# Reading a nanobody interface on a bacterial surface antigen domain

The target is a bacterial surface antigen domain-containing protein: MQFQFLRPTTALCILLGGICQPAQALELRWLQYSPVRYFTDKDWDMMKETARQLLNSGKDGDSATWENPESGNQGSLRALSTIEKGGTTCREAEITNQAKKRSGTSRFIFCRQADGTWKISR

The starting binder is a nanobody, numbered sequentially along its chain: QWQLVESGGGLVQAGGSLRLSCTASGRSFSIANMGWYRQTAGNEREWVAFIDSGGRTDYADSVKGRFTISRDNAKNTVYLQMNSLKPEDTAVYYCARLFRRGDSLDDLNYWGQGTPVTVSS

Here is the predicted structure of the unmutated complex.
């Protein structure tokens, strides 16, 4: 039996727990299972402020946490690395969130914008 | 900054239908992932439906087969068609923009004001 490598645009199969999943379905499943879909407005505000403070003022290796006693939800952020590129500061951060007994960890790269805000690059 | 405005809620008898609309005022609606959530009194907000930028959908088990999420990118609008409504569907329904790559940190998630739906028996 001869195997051919499939092109990433049409037939990429991703094994998840022994089940072949298309890459689009895996992305949707990630969104569906992310704890952030259970966040209240205050949870989002707390996470955003925690992230803003860490990205603005934290050093690589620093961590910050938030807890919302009203929802029971919580999260942590850790600054991993910082790259200066053409006058733009980009920082990799690891974000772990917990809601409804679900936990999820994702890594993002945030790049500082000219107006001082941060934008998800990856 | 994004604003989300829900409409279409109201009072309906069990077995009836409603169509909720959510109009967004932000740029880049066509690349945003959108969702519907609902909240009953004294309970947590629960997820109802998602639609991604490519039009892929998913639903909570409690609404599968009865509810349909759709989008019209030309009108910056997401819809929730709710059929075969039950008294258990009584809630305030919220539209949400969910985070994705390319979002600013400040725009990761927006909730609308909510539109109340009451299903009487």
């Amino acid at each position: 039996m001869q195997f051919q490598f499939l092109r990433p645009t049409t037939a990429l199969c991703i094994l998840l727990g022994g089940i072949c999943q298309p890459a689009q379905a895996l992305e949707l499943r990630w969104l569906q299972y992310s704890p952030v879909r259970y966040f209240t407005d205050k949870d989002w505000d707390m996470m955003k402020e925690t992230a803003r403070q860490l990205l603005n003022s934290g050093k690589d290796g620093d961590s910050a946490t938030w807890e919302n006693p009203e929802s029971g939800n919580q999260g942590s952020l850790r600054a991993l690395s910082t790259i200066e590129k053409g006058g733009t500061t980009c920082r990799e951060a690891e974000i772990t969130n917990q809601a409804k007994k679900r936990s999820g960890t994702s890594r993002f790269i945030f790049c500082r914008q000219a107006d001082g805000t941060w934008k998800i690059s990856r | 900054q994004w604003q989300l405005v829900e409409s279409g809620g109201g009072l309906v008898q069990a077995g009836g239908s409603l169509r909720l609309s959510c109009t967004a005022s932000g740029r880049s609606f066509s690349i945003a992932n959108m969702g519907w959530y609902r909240q009953t009194a004294g309970n947590e907000r629960e997820w109802v439906a998602f639609i991604d930028s490519g039009g892929r959908t998913d639903y909570a088990d409690s609404v599968k087969g009865r509810f349909t999420i759709s989008r019209d990118n030309a009108k910056n609008t997401v819809y929730l068609q709710m059929n075969s409504l039950k008294p258990e569907d009584t809630a305030v329904y919220y539209c949400a923009r969910l985070f994705r790559r390319g979002d600013s940190l400040d725009d990761l998630n927006y909730w609308g004001q909510g539109t109340p739906v009451t299903v009487s028996s």

The target's site has a helical part, including L28, W30, L31, R37, W44, K48 and R52, and a strand part, including F108, F110 and T117 through R122. The nanobody's CDR3 loop pairs backbone to backbone with target W118 and I120, while CDR2 sits near target L31.

All structures here are computed, and every change in binding is a prediction rather than a measurement. Each mutant is made from, and compared with, the best design so far, called the working design.

## CDR3 and the edge of CDR2

The first mutant combines D58->E and N109->A. Binder D58 hydrogen-bonds to target Q32, and N109 rests against target W44. Predicted binding is about unchanged. E58 trades the hydrogen bond for contact with target L28, and alanine still reaches W44, so the differences may be too small to matter.

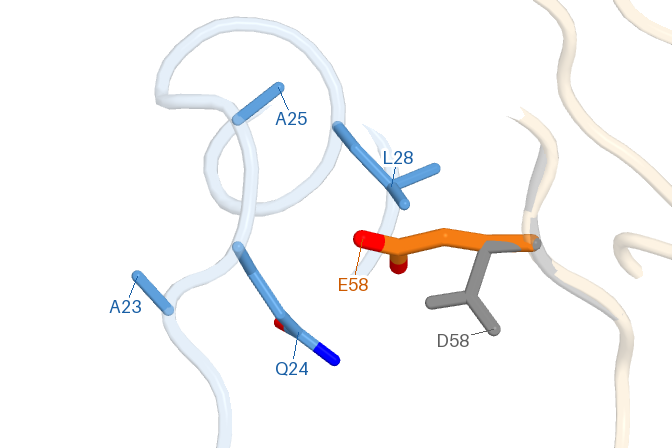
D58->E near target Q24 and L28, with the old binder laid onto the new pose, the old side chain gray, the new one orange and target residues blue. Only one of the repeated predictions is pictured each time, with dashes for its possible hydrogen bonds; a bond that most other predictions lack is treated as absent in the text.

Next, N109->A comes with L105->G. Binder L105 nestles among target A51, R52 and F110, its backbone bonded to W118. The predicted loss is large, and the mutant cannot be placed reliably on the target. Since A109 is tolerated in the previous pair, the missing leucine is the likelier cause.

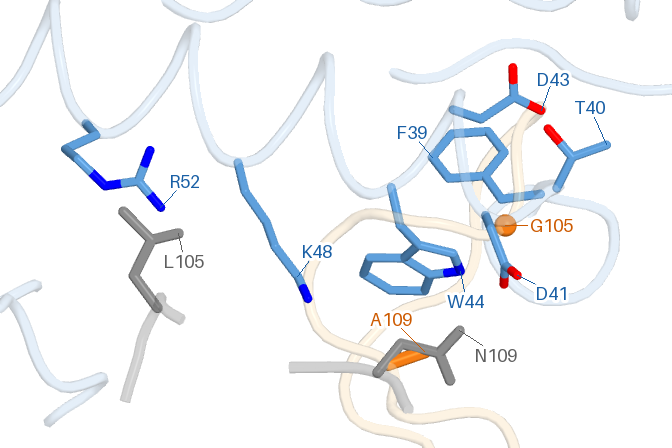
L105->G and N109->A, laid onto the earlier pose, near target W44, K48 and R52.

L105->I is paired with F99->D, which replaces a ring lying against target W30, W44 and F108. The prediction holds level. In a shifted pose, I105 keeps leucine's contacts and adds target K48 and W118, while D99 touches target W30 and hydrogen-bonds to the backbone of L31. These contacts may offset the lost ring.

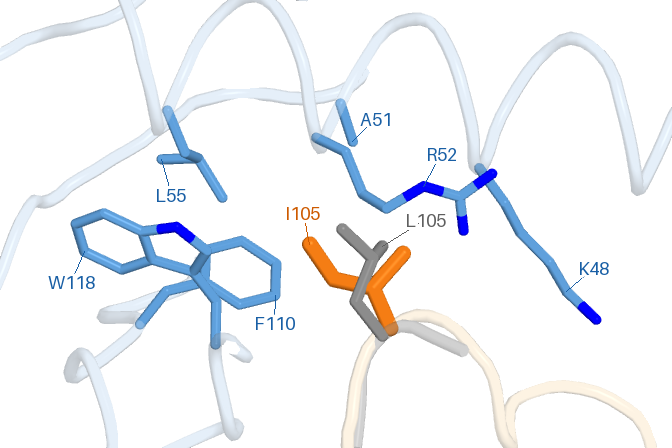
L105->I among target K48, A51, R52, F110 and W118.

## The loop margins and the paired strand

I31->T and R100->A alter two peripheral residues: binder I31 has no consistent partner, and R100 only grazes target I120. This mutant comes out far ahead in the prediction and becomes the working design.

Neither new side chain adds a contact, but the pose shifts. Binder R56 meets target L28, N109 hydrogen-bonds to target K48, and W47 leaves target Q32. Shedding a bulky positive charge may help the loop settle near target K119 and R122, though the two replacements cannot be judged separately.

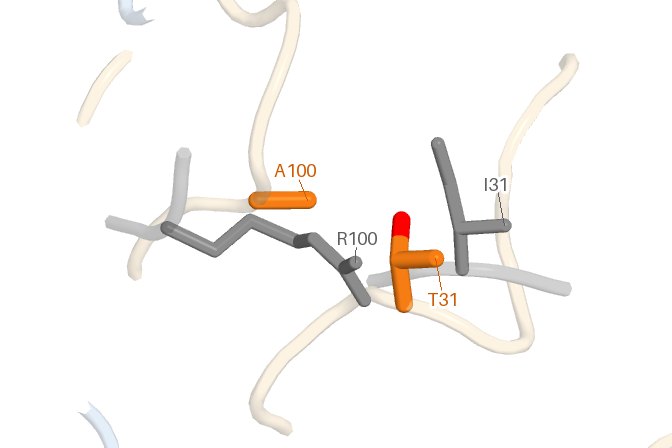
R100->A and I31->T, with no target residue close enough to draw.

R101->P and D103->F come next. Binder R101 brushes target I120 and S121, and D103 bonds to I120 backbone to backbone. The pair is expected to hurt badly. Those contacts all survive, so they do not explain the result; altered loop flexibility is one possibility.

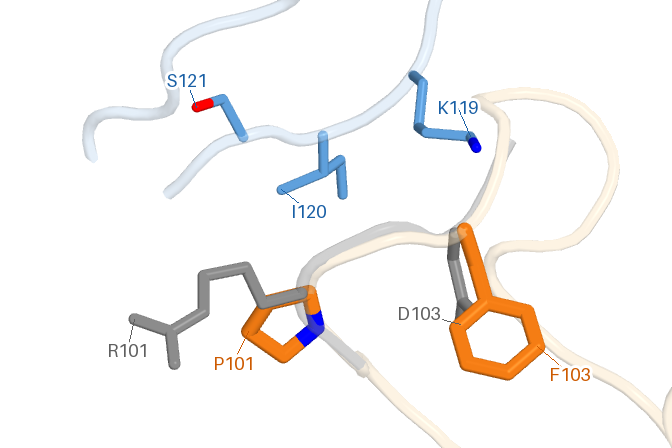
D103->F and R101->P beside target K119, I120 and S121.

Another mutant joins D103->W, at that strand-pairing position, to T31->K, where threonine has no regular target contact. It ranks far lower. The backbone bond remains, K31 finds no partner, and binder R56 loses target L28. Tryptophan gains no packing, so it may leave a large nonpolar surface exposed.

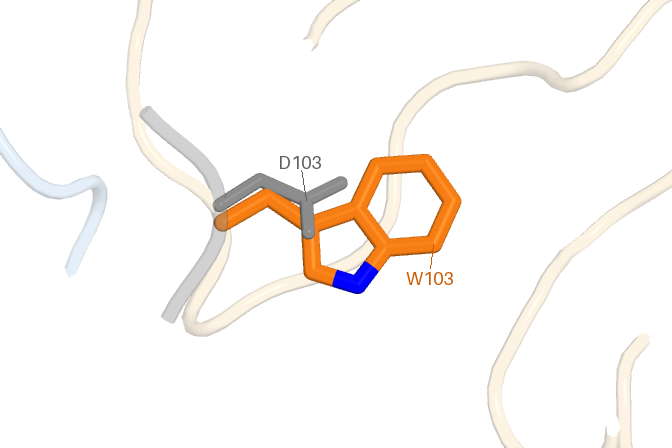
D103->W, with no target residue near enough to show.

## CDR2 and the helical face

R56->L changes the binder residue lying on target L28, and A100->Y changes one that skims target I120. The result is a large predicted loss. L56 still meets L28 and Y100 adds no contact, while binder N109 loses its hydrogen bond to target K48. Renewed bulk at position 100 could be responsible, as could losing R56.

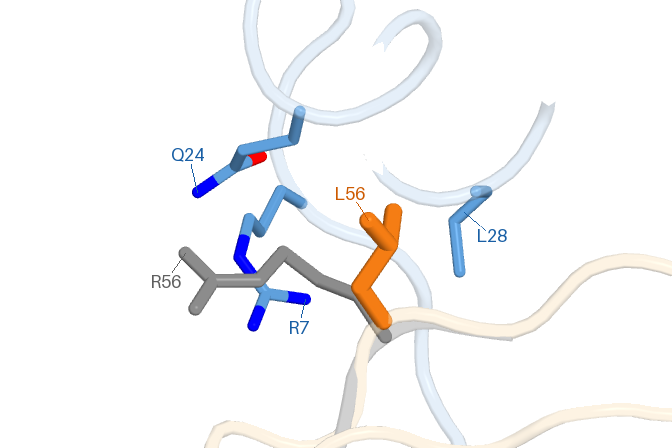
R56->L near target Q24 and L28, with the old binder laid onto the new pose.

R56->S shortens the same side chain, alongside D106->S, which replaces an aspartate salt-bridged to target R52. This mutant comes out behind in the prediction. S56 loses target L28 and only grazes Q32. S106 keeps a backbone hydrogen bond with target K48 but has no charge for the bridge. Either loss could matter.

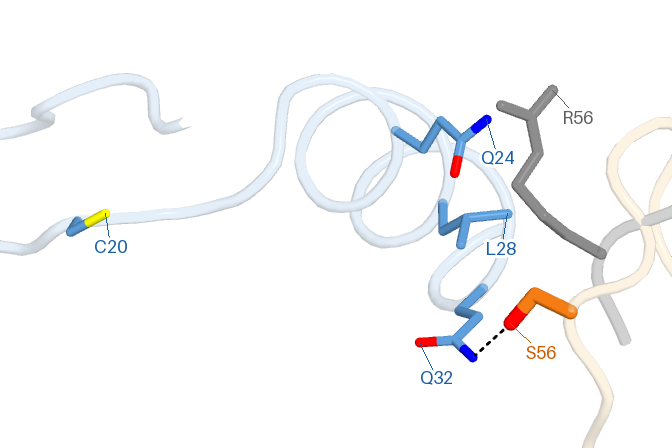
R56->S near target Q24, L28 and Q32.

T31->Y and L108->S change one binder residue without a steady partner and one that leans on target W44 and I120. The mutant ranks lower. Y31 stays unengaged, S108 merely brushes target K48, and binder R45 loses its salt bridge to target D41. Serine is probably too small and polar to cover leucine's hydrophobic patch.

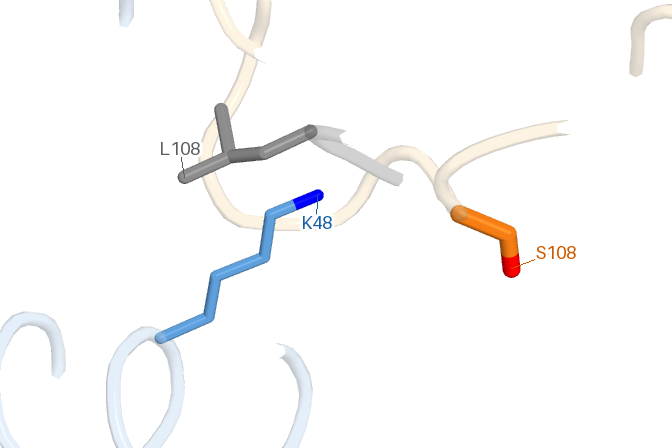
L108->S near target K48, with the old binder laid onto the new pose.

D52->Y and L105->Y put rings where the binder touches target L28 and the target's A51, R52 and F110 pocket, respectively. The mutant falls far behind in the prediction, with no trustworthy pose to inspect. Tyrosine may overfill a pocket that accepts leucine and isoleucine, although binder Y52 may also contribute.

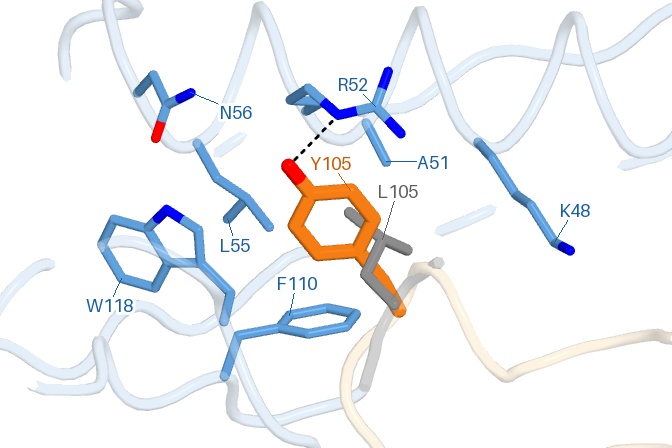
L105->Y among target A51, R52, L55, F110 and W118.

## Around target W30, L31 and W44

N33->L replaces a binder residue in light contact with target L31, and S53->T replaces one hydrogen-bonded to target E27. Together they give a predicted gain, and both enter the working design.

L33 now lies against target W30, while T53 only skims target L28. The hydrogen bonds from binder D106 and N109 to target K48 give way to a backbone bond involving L108, which leaves target I120. Leucine against a tryptophan ring is a plausible hydrophobic benefit, but no mutant isolates it.

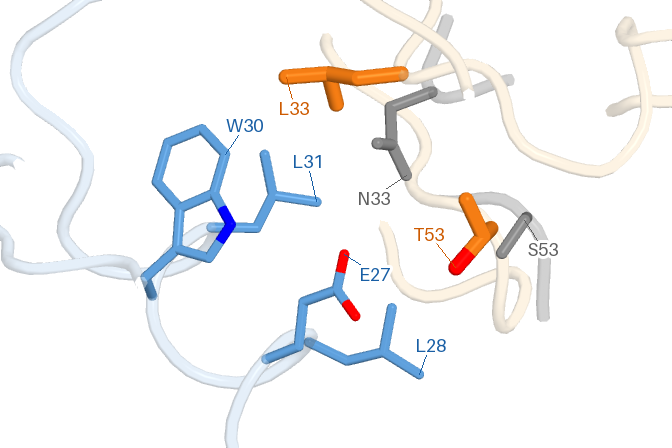
N33->L and S53->T beside target E27, L28, W30 and L31.

On this background, R101->P is combined with N109->F. Binder R101 lightly touches target I120 through R122, and N109 sits on target W44. The pair is expected to hurt. P101 no longer reaches R122, F109 stays on W44, and binder L108 regains I120, leaving no clear cause among the contacts.

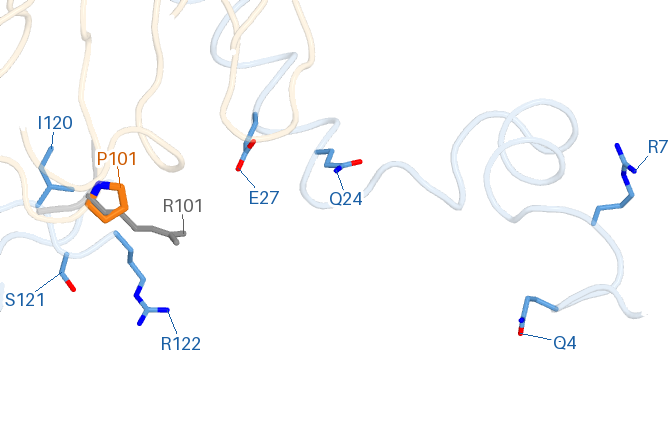
R101->P near target I120, S121 and R122.

F50->A removes a binder ring from target L31 and R37, while A100->M lengthens the side chain grazing target I120. A large predicted loss follows. Neither new residue holds a steady contact. Alanine probably leaves a gap where the ring sat, and methionine again adds bulk at position 100.

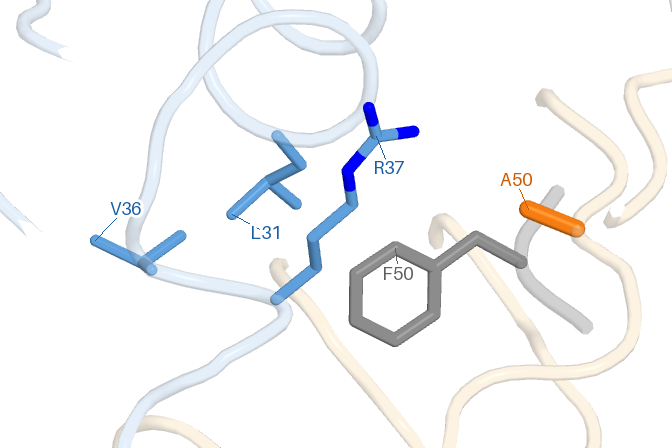
F50->A beside target L31, V36 and R37.

## Along CDR3

R101->S and N109->L revisit the binder positions beside target I120 through R122 and on target W44. The mutant ranks much lower. S101 loses the light touch on R122, L109 retains W44, and binder L108 loses its backbone bond with target K48. These modest changes do not readily explain so large a drop.

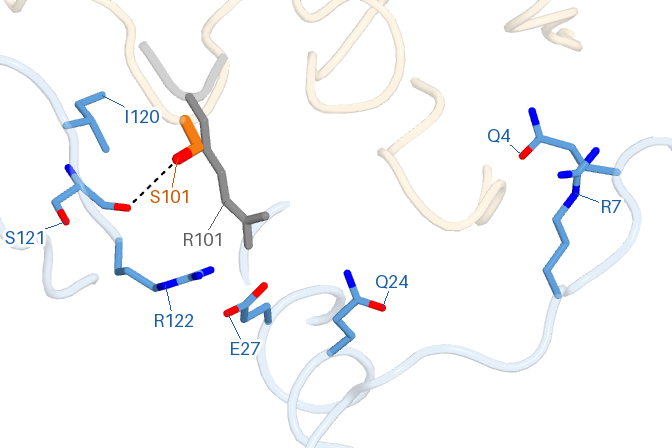
R101->S near target I120, S121 and R122.

The pair R101->P and D103->F returns on the current working design, where both old residues still adjoin target I120. It comes out behind in the prediction. F103 keeps the backbone bond, but the pose shifts: binder L33 leaves target W30, and F99 takes over from L108 on target W44. The altered loop may seat the other contacts less well.

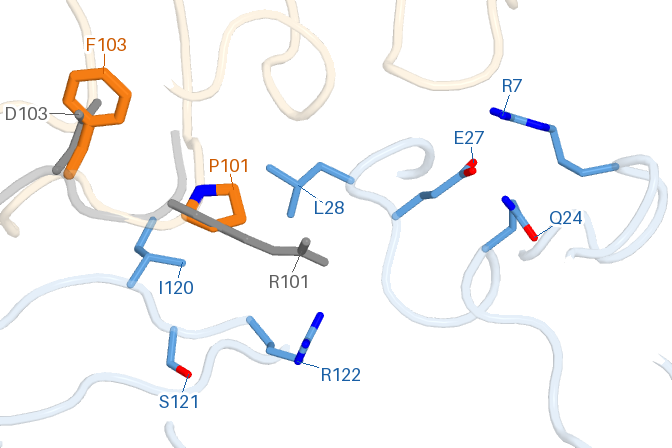
R101->P and D103->F with target L28, I120, S121 and R122.

L98->I and D106->E are conservative replacements at the binder's contact with target W44 and its salt bridge to target R52. The prediction scarcely moves. Both interactions persist, suggesting that hydrophobic character and negative charge matter more here than exact shape.

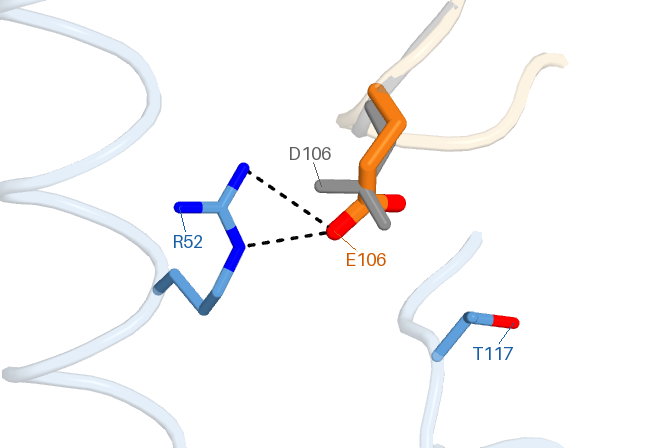
D106->E beside target R52 and T117.

L98->F, at the same W44 contact, is then paired with R101->P at the edge of the target strand. This mutant ranks about level. F98 keeps W44, and in a shifted pose binder L33 gains target Y33 while F99 trades target W30 for V36 and W44. Proline at 101 is evidently tolerable in some settings, perhaps because new packing compensates.

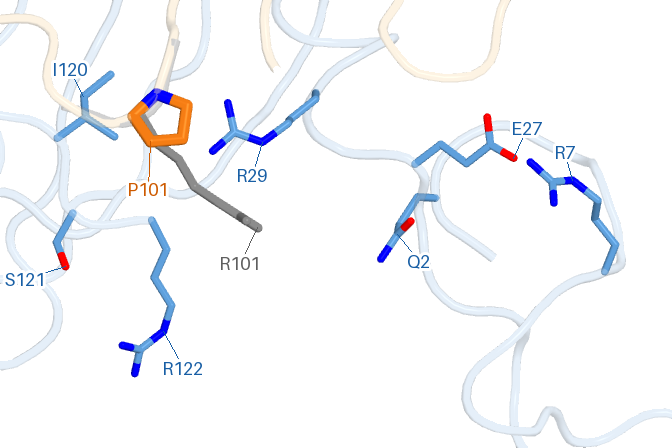
R101->P with target E27, I120, S121 and R122.

A100->F and N109->P replace binder residues that graze target I120 and rest on target W44. The outcome is a predicted loss. Both contacts remain, but binder L33 loses target W30 and L105 loses target R52. Extra bulk at 100 or a constrained backbone at 109 may disturb packing elsewhere.

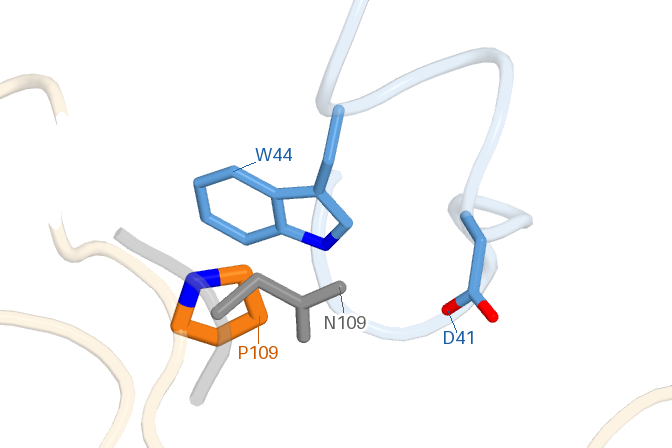
N109->P beside target D41 and W44.

## The whole interface

The best design carries I31->T, N33->L, S53->T and R100->A. It ranks far above the start, and its interface is predicted with confidence.

Its sequence is: QWQLVESGGGLVQAGGSLRLSCTASGRSFSTALMGWYRQTAGNEREWVAFIDTGGRTDYADSVKGRFTISRDNAKNTVYLQMNSLKPEDTAVYYCARLFARGDSLDDLNYWGQGTPVTVSS

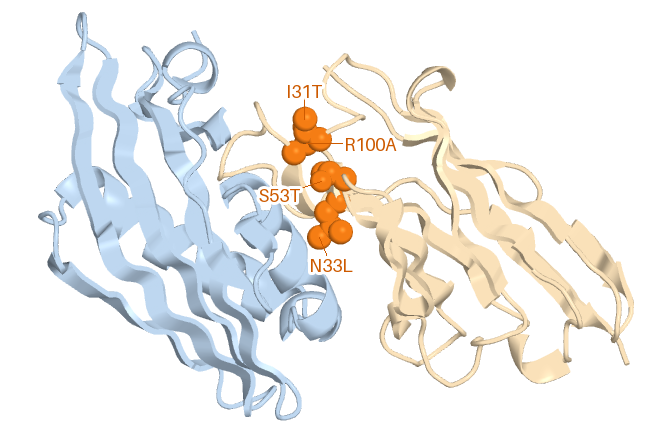
The final complex, with the target pale blue, the binder pale orange and side chains that differ from the start as orange spheres.

The predictions favor a CDR3 whose backbone pairs with target I120 and W118 through binder positions 102, 103 and 105. They favor leucine or isoleucine at 105, beside target A51, and an acidic residue at 106 for target R52. Hydrophobic side chains at binder 98 and 108 cover target W44, with asparagine alongside at 109. Binder L33 and F99 meet target W30, although 99 also accepts aspartate when paired with I105, and binder F50 covers target L31 and R37.

At the margins, the favored design has threonine at binder 31 and 53, arginine at 56 and alanine at 100. Because every mutant carries two replacements, advice on single positions is inferred. With that caution, the predictions argue against glycine or tyrosine at binder 105, bulky residues at 100, aromatic rings at 103, and trimming away the hydrophobic side chains at 50 and 108.